# Editing a nanobody against a Rhizobacter head-to-tail stopper

The target, a head-to-tail stopper from an unclassified Rhizobacter (possibly one domain of it): MLDNIFTRKLAVLYARVGRDAQFTPAGGDAQPVRVLLDEPGSTGLDGMQARAEPTIRMQSADAPNGVHRGDRFTVAGKTWAAREAGVPVLDGTELQVELKAVQT

The starting nanobody, numbered sequentially along the chain like the target: QVQLVESGGGLVQPGGSLRLSCAASRSVFGIYQTGWYRQAPGKERESVASHTPSGSLLYADSVKGRFTISRDNAKNTVYLQMNSLKPEDTAVYYCTTYDGSRGERSWGQGTQVTVSS

Backbone model:
């Protein structure tokens, strides 16, 4: 019971607040994945700043080889590239990925 | 290599139901992304339903609320329950497994689903 409770709570979180996406590692197939999308804020106290690029989190089991710079994600109707390698977070159960826009 | 055999396709009237089955040659529990894709004539193959290694279920918007993916781990079988079928669901349906660690994908032979009056 206890060893699966955390995994079930994490799955519930992704189901409730996650977004459907496609993950396309370089040289690999596009894979449906569920991600938590952290959209950028646009305001600062000392002035206006351009929107920061979004970040995502995903469960590490869904990217067993991790995420590498340049891997693609399609989410919120737009395709992005991983800015850098995905960073393990939450004791390695998730990967956090900074995204950047790709040239169309 | 995982070998996959689909069954359960056929001809059905609009509003009808079908249940597709996919028997895998070995266990696909927890390690593989499993799912269903479909390809209509003249169209690209598209994802219909997926069951990810982390346990997420994903559905194409066009089938949400009508289709349900499930697995029977004891039988190494993946199912797609298709309800409220529409002519737009007419396609060859393919079962697939993806080993994300090896970058290897396996496909079944496909089963035809035809929704017509």
């Amino acid at each position: 019971m206890l060893d699966n409770i955390f995994t079930r709570k994490l799955a519930v979180l992704y189901a409730r607040v996650g977004r459907d996406a496609q993950f396309t590692p370089a040289g690999g197939d596009a894979q449906p994945v569920r991600v938590l999308l952290d959209e950028p804020g646009s305001t600062g106290l000392d002035g206006m700043q351009a929107r920061a690029e979004p970040t995502i989190r995903m469960q590490s089991a869904d990217a067993p080889n991790g995420v590498h710079r340049g891997d693609r994600f399609t989410v919120a109707g737009k395709t992005w590239a991983a800015r850098e390698a995905g960073v393990p977070v939450l004791d390695g159960t998730e990967l956090q990925v900074e995204l950047k826009a790709v040239q169309t | 290599q995982v070998q996959l055999v689909e069954s359960g396709g056929g001809l059905v009237q609009p509003g009808g139901s079908l249940r597709l089955s996919c028997a895998a040659s070995r266990s696909v529990f927890g390690i593989y992304q499993t799912g269903w894709y479909r390809q209509a004539p003249g169209k690209e193959r598209e994802s219909v339903a997926s069951h990810t290694p982390s346990g997420s279920l994903l559905y194409a918007d066009s089938v949400k609320g009508r289709f349900t993916i499930s697995r029977d781990n004891a039988k190494n079988t993946v199912y797609l329950q298709m309800n409220s079928l529409k002519p737009e669901d007419t396609a060859v349906y393919y079962c697939t497994t993806y080993d994300g660690s090896r970058g290897e994908r396996s496909w079944g032979q496909g089963t035809q689903v035809t929704v017509s009056s």

The structures here are computed, and every effect is a prediction made from the modelled interface, not a measurement.

## The three binding loops

What happens with serine in place of Gly30 and alanine in place of Gln33, both in the nanobody's CDR1? Predicted affinity is far lower, so the starting design remains the template, the best so far. Gly30 has no steady contact, but Gln33 hydrogen-bonds to the backbone of the target's Pro32. Alanine's side chain cannot, which may be why the variant finds no reliable placement.

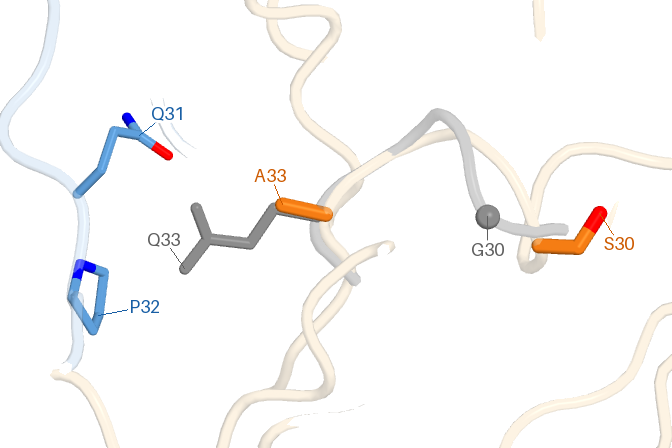
Serine 30 and alanine 33, laid onto the template's pose by target Gln31 and Pro32, with old side chains gray, new ones orange and target residues blue. Each close-up shows one of several predicted models, with close polar atoms joined by dashes; a bond that most other predictions lack is treated as absent in the text.

How about serine in place of Thr52 and arginine in place of Ser56, in CDR2? The pair is predicted to be strongly deleterious. Thr52 hydrogen-bonds to the target's Asp62, while Ser56 only grazes its Arg34, Gln59 and Asp62. The model cannot settle on a complex. Serine keeps a hydroxyl, so a positive charge beside target Arg34 is a plausible culprit.

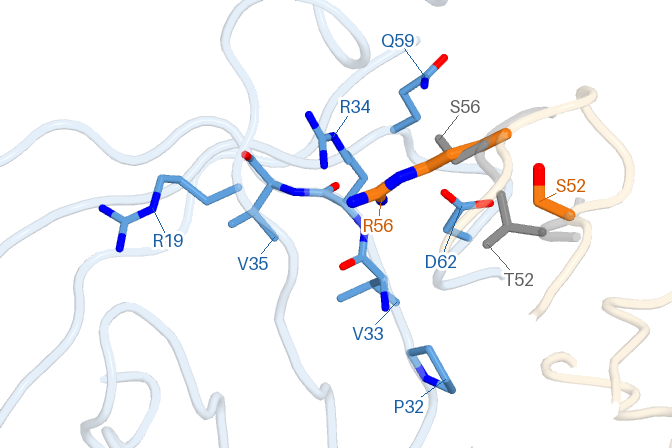
Serine 52 and arginine 56 on the template's pose, near target Arg34, Gln59 and Asp62.

Can CDR3 take arginine in place of Tyr98 and serine in place of Arg105? This variant is predicted to bind much worse. Tyr98 rests against the target's Gln31, and Arg105 forms a salt bridge with its Asp29. Removing both ring and bridge leaves no convincing pose, and their effects cannot be separated.

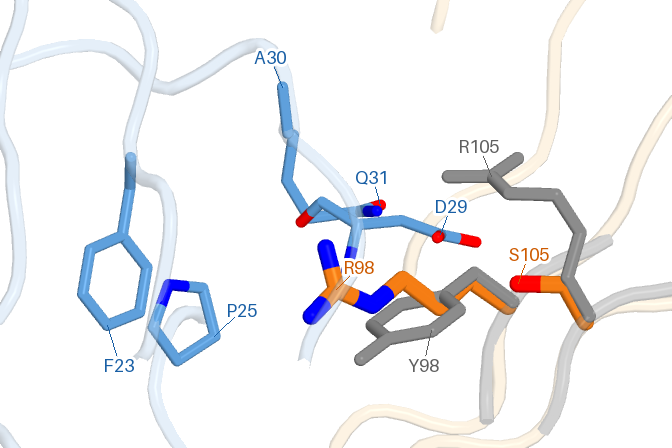
Arginine 98 and serine 105 on the template's pose, near target Asp29, Ala30 and Gln31.

What follows from isoleucine in place of Ser54, in CDR2, and histidine in place of Tyr98? The edits are predicted to impair binding severely. Ser54 hydrogen-bonds to the target's Gln59 and Asp62, and its backbone also bonds to Asp62. Isoleucine has no hydroxyl to offer this polar site, histidine alters the ring against target Gln31, and the docking becomes uncertain.

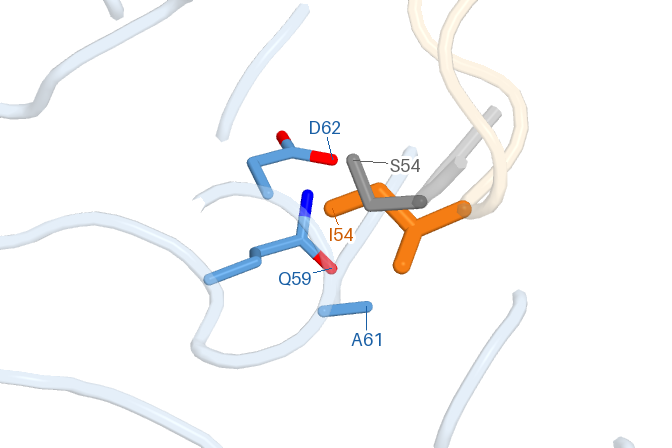
Isoleucine 54 on the template's pose, near target Gln59, Ala61 and Asp62.

And aspartate in place of Ser50 with isoleucine in place of Thr52, both in CDR2? By the model, the nanobody is far less likely to bind. Ser50 lies against the target's Pro32, whose nonpolar ring would poorly accommodate a charge, and isoleucine cannot bond to target Asp62. Either could explain the lack of a dependable pose.

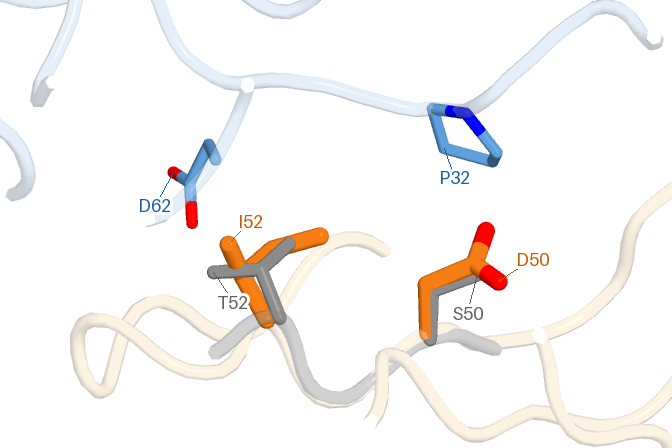
Aspartate 50 and isoleucine 52 on the template's pose, near target Pro32 and Asp62.

## Position 33 and the CDR3 loop

What does asparagine in place of Gln33 do, alongside asparagine in place of Gly103 in CDR3? The pair is predicted to be beneficial and becomes the template. The shorter amide of Asn33 keeps the bond to the target's Pro32 backbone and adds one to its Gln31. Asn103 touches target Gly28, where glycine had no steady partner, and the nanobody's Arg105 gains a bond to the target's Ala30 backbone. Both edits may contribute.

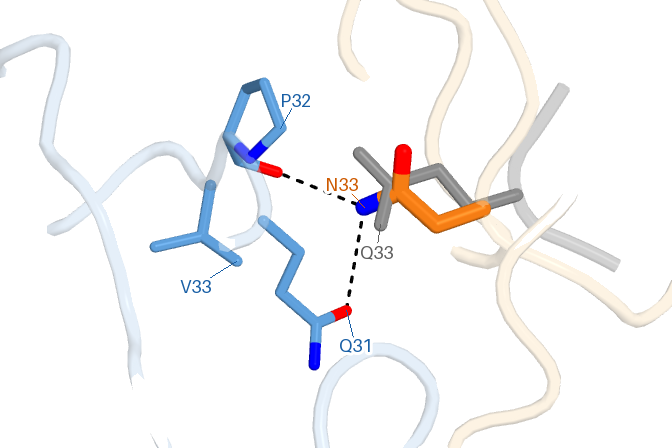
Asparagine in place of Gln33, beside target Gln31, Pro32 and Val33.

Does the new template accept glycine in place of Ser54 and proline in place of Ser101, in CDR3? Predicted affinity falls steeply, with no trustworthy complex. Glycine removes the hydroxyl serving target Gln59 and Asp62. Ser101 bonds through its backbone to the target's Asn65, and proline, which is rigid and lacks a backbone NH, could disrupt that.

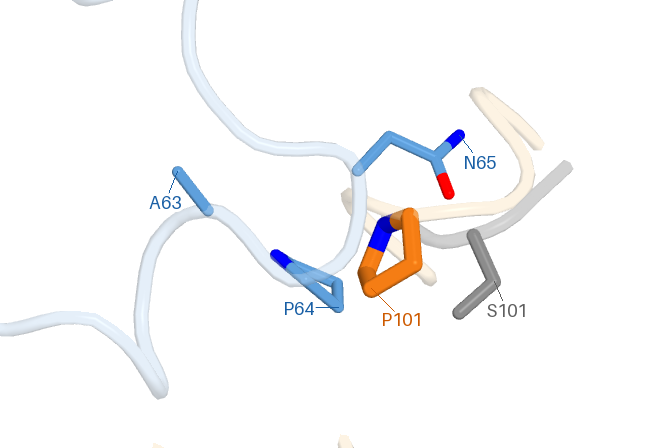
Proline 101 on the template's pose, near target Ala63, Pro64 and Asn65.

What about tyrosine in place of Asn33 and glutamine in place of Arg105? The design is predicted to bind far worse. Tyr33 bonds to the target's Pro32 and Asp62 but only leans on its Gln31. Gln105 gives up the salt bridge to target Asp29 and the bond to Ala30, and the nanobody's Tyr98 loses its own contacts with Asp29. CDR3 appears to release this target loop.

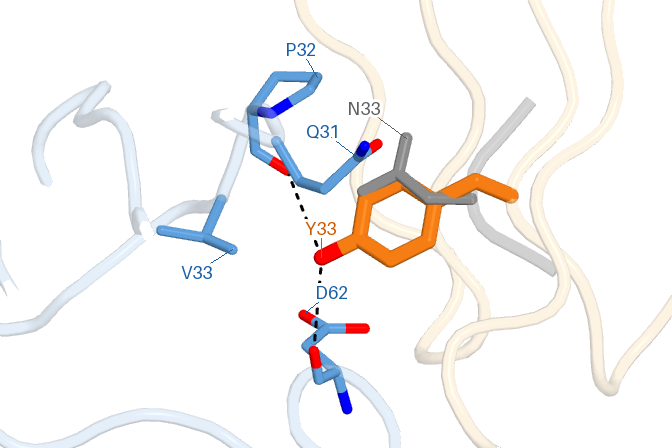
Tyrosine in place of Asn33, beside target Gln31, Pro32 and Asp62.

Does it matter if we put threonine in place of Leu57, in CDR2, and glycine in place of Asn103? This is predicted to impair binding. Neither residue at 57 steadily touches the target, while Gly103 loses the contact with target Gly28. That suggests Asn103 is useful, though an indirect effect from position 57 remains possible.

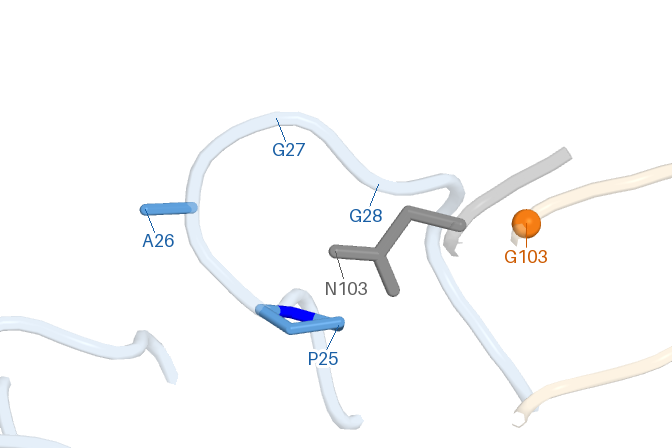
Glycine in place of Asn103, beside target Pro25, Gly27 and Gly28.

Where does isoleucine in place of Leu58, in CDR2, take us with asparagine in place of Tyr98? The round is predicted to be neutral, and the template stays. Like leucine, Ile58 covers the target's Asp20, Pro32 and Val33. Asn98 bonds to target Gln31 but lets go of Asp29, and the nanobody's Ser101 and Arg105 lose their bonds too. Its Tyr32, Asn33 and Thr52 gain packing against target Pro64, Gln31 and Asp62 respectively, which may compensate.

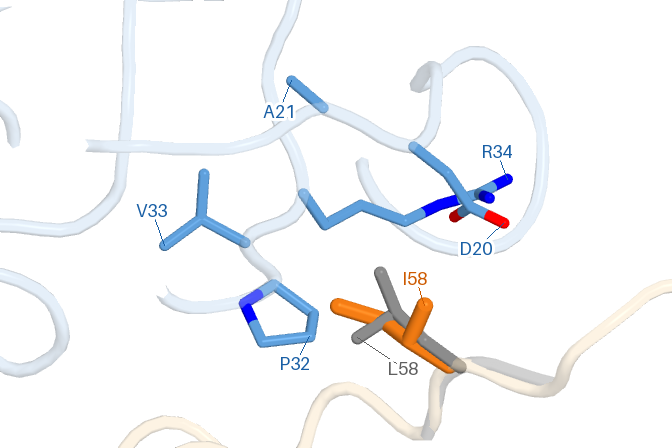
Isoleucine in place of Leu58, beside target Asp20, Pro32, Val33 and Arg34.

## CDR2 and its neighbours

What comes of glutamate in place of Asn33 and lysine in place of Thr52? They are predicted to be highly deleterious, leaving the pose unresolved. Lysine might seem a natural partner for the target's Asp62, but it is much longer than threonine. Glutamate, meanwhile, cannot donate the hydrogen bond that Asn33 gives the target's Pro32 backbone.

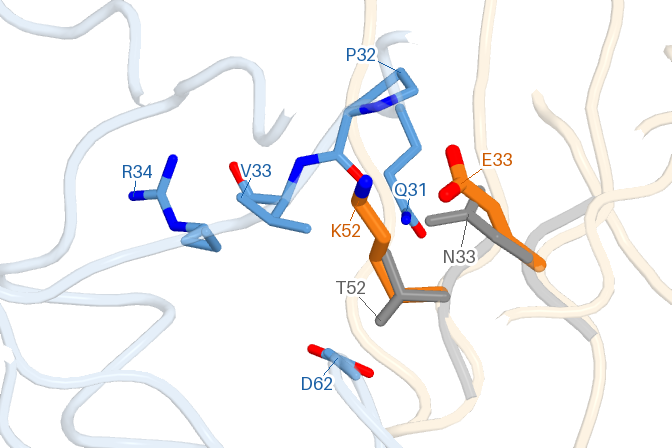
Glutamate 33 and lysine 52 on the template's pose, near target Gln31, Pro32 and Asp62.

Would histidine in place of Ser54 work with isoleucine in place of Tyr98? Predicted affinity is much lower, and no clear binding mode emerges. Histidine can hydrogen-bond, but its ring may not fit where serine meets target Gln59 and Asp62. Isoleucine also lacks the hydroxyl with which Tyr98 can reach the target's Asp29 backbone.

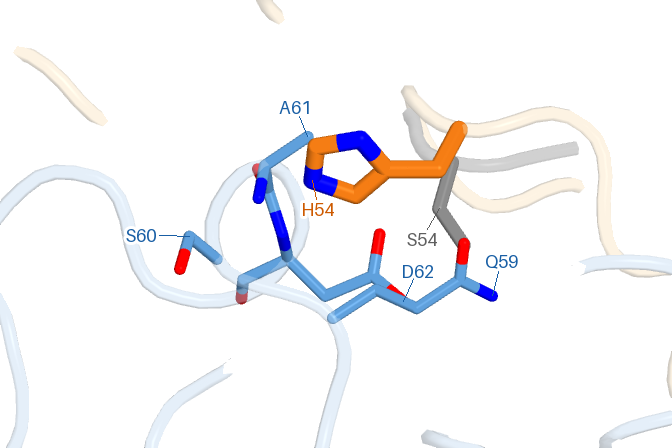
Histidine 54 on the template's pose, near target Gln59, Ala61 and Asp62.

What if we have glycine in place of both Ser54 and Asn103? The model finds binding far less likely and offers no firm pose. Side chains facing target Gln59, Asp62 and Gly28 disappear together. Gly103 costs less when paired with Thr57, which points toward the missing serine as the heavier loss.

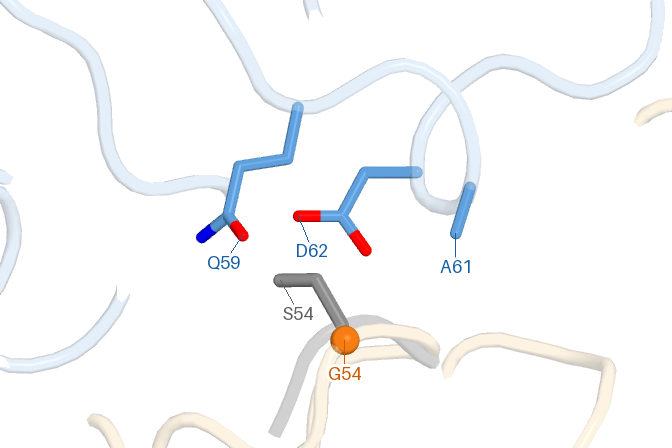
Glycine 54 on the template's pose, near target Gln59, Ala61 and Asp62.

How does tyrosine in place of Asn33 fare with glutamine in place of Ser56? The variant is predicted to bind worse. Gln56 reaches the target's Ala11 backbone and lies against its Arg34, while Tyr33 again bonds to target Pro32 and Asp62 but forfeits the bond to Gln31. Extra contacts evidently need not help. The drop is smaller than with Tyr33 and Gln105, hinting that Gln105 adds to that earlier loss.

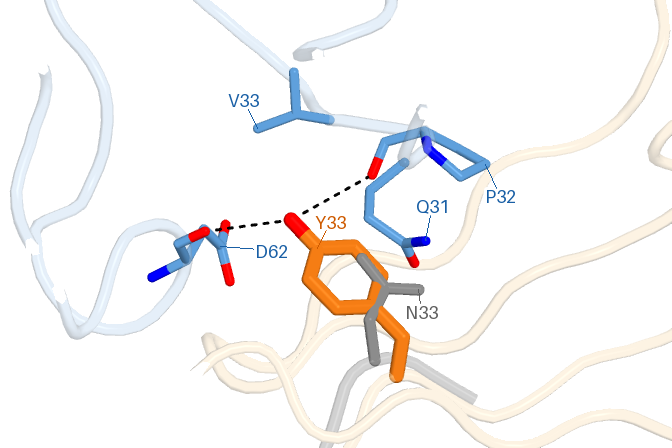
Tyrosine in place of Asn33, with target Gln31, Pro32, Val33 and Asp62.

Is there room for asparagine in place of Ser54 and tyrosine in place of Gly100, in CDR3? The pair is predicted to impair binding greatly, and its placement is unreliable. Asparagine is polar but may be too long to reproduce serine's bonds to target Gln59 and Asp62. Gly100 bonds through its backbone to the target's Asn65, a close approach that a ring could obstruct.

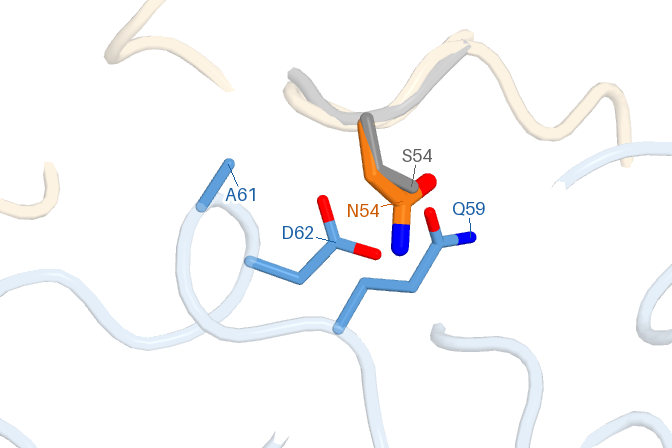
Asparagine 54 on the template's pose, near target Gln59, Ala61 and Asp62.

## Around the target's Arg34 and Asp29

What should we expect from threonine in place of Ser56 and glycine in place of Asn103? Predicted affinity drops sharply, with no assured pose. The contact with target Gly28 is given up again, but Ser56 only brushes the target and threonine adds just a methyl group. The contacts do not explain so large a loss.

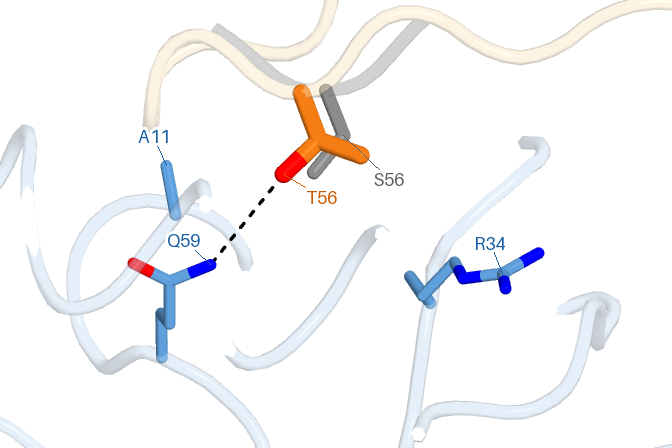
Threonine in place of Ser56, near target Ala11, Arg34 and Gln59.

How does CDR1 respond to tyrosine in place of Ile31 and serine in place of Asn33? This round is predicted to be strongly deleterious, and the model cannot place the nanobody with confidence. Ile31 has no steady contact to lose, though tyrosine could disturb the loop. Serine may be too short to bridge target Gln31 and Pro32 as asparagine does.

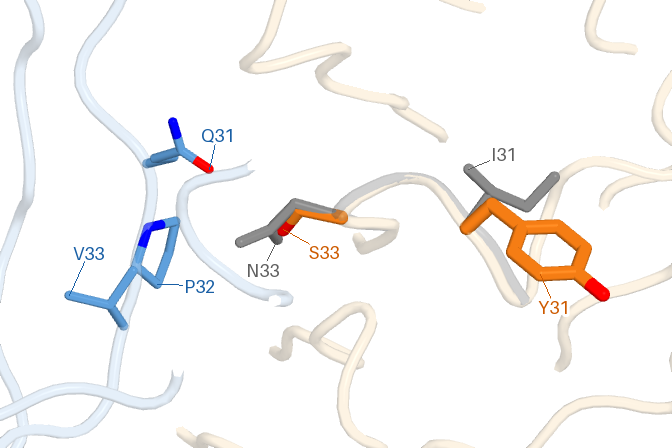
Tyrosine 31 and serine 33 on the template's pose, near target Gln31, Pro32 and Val33.

What about valine in place of Ser56 and arginine in place of Glu104, in CDR3? The design is predicted to bind better and takes over as the template. Val56 nestles against the target's Ala11, Ala15 and Arg34, whose methyl groups and aliphatic stem plausibly suit a compact nonpolar side chain. The nanobody's Leu58 shifts its packing from target Asp20 to Arg34, and its Thr52 loses the bond to Asp62. Neither residue at 104 makes steady contact, but the charge reversal could still help near this acidic target.

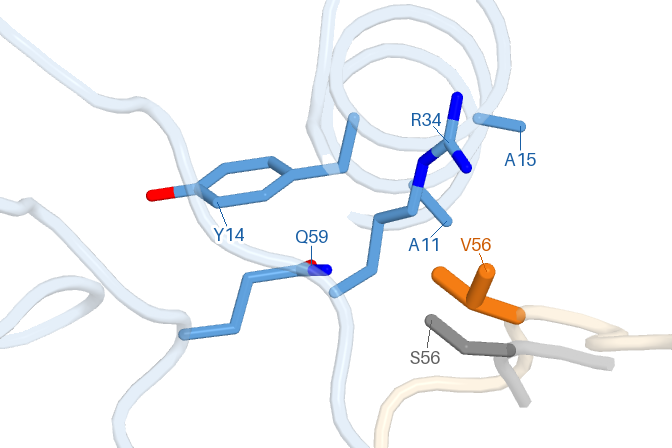
Valine in place of Ser56, beside target Ala11, Tyr14, Ala15 and Arg34.

And what do we get from isoleucine in place of Leu58 with histidine in place of Arg105? Together they are predicted to improve binding, and both are kept. Ile58 regains target Asp20 while holding Pro32, Val33 and Arg34. His105 trades the salt bridge for packing and a backbone hydrogen bond with target Asp29, and still bonds to the Ala30 backbone. The nanobody's Asn103 leaves target Gly28 to pair backbone to backbone with Asp29, and its Arg104 now bonds to the target's Gly27 backbone. A closer fit along this loop may outweigh the lost charge pair, though neither edit is tested alone.

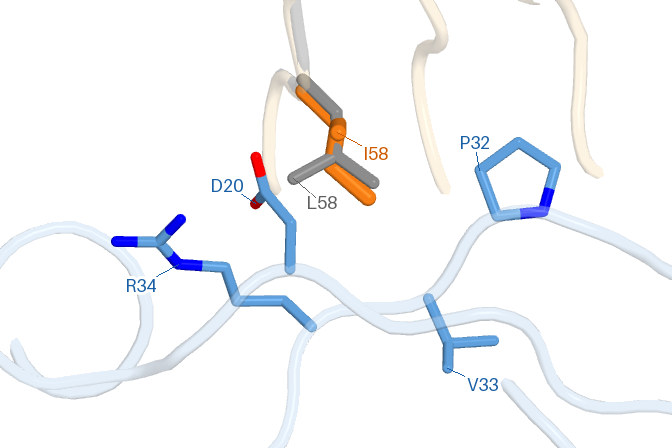
Isoleucine in place of Leu58, with target Asp20, Pro32, Val33 and Arg34.

## What this target wants

The best design carries Asn33, Val56, Ile58, Asn103, Arg104 and His105, and is predicted to bind far better than the start, with a confidently modelled interface.

Its sequence: QVQLVESGGGLVQPGGSLRLSCAASRSVFGIYNTGWYRQAPGKERESVASHTPSGVLIYADSVKGRFTISRDNAKNTVYLQMNSLKPEDTAVYYCTTYDGSRNRHSWGQGTQVTVSS

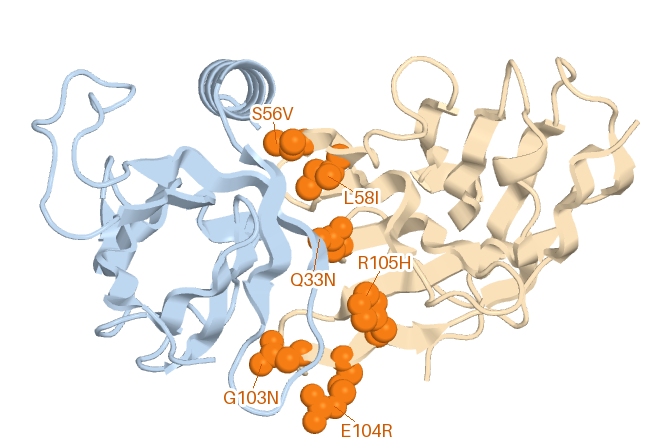
The whole final complex, with the target pale blue, the nanobody pale orange and side chains that differ from the start as orange spheres.

Because every round pairs two edits, preferences at single positions are inferences. The predictions favor a short amide at nanobody position 33 to bond with target Gln31 and Pro32, and serine at 54 for target Gln59 and Asp62. They favor compact nonpolar side chains at 56 and 58, covering target Ala11, Pro32, Val33 and Arg34, with Ser50 and Thr52 left alone.

In CDR3, the predictions favor keeping Gly100 and Ser101, whose backbones meet target Asn65. Tyr98, Asn103, Arg104 and His105 hold the target's stretch from Pro25 to Gln31, largely through hydrogen bonds involving backbone, so a salt bridge to Asp29 appears dispensable.

The predictions disfavor every tested replacement of Ser54, a return to glycine at 103, and very small, aromatic or acidic residues at 33. They also argue against charges at 50, 52 or 56, bulk at 100 and proline at 101.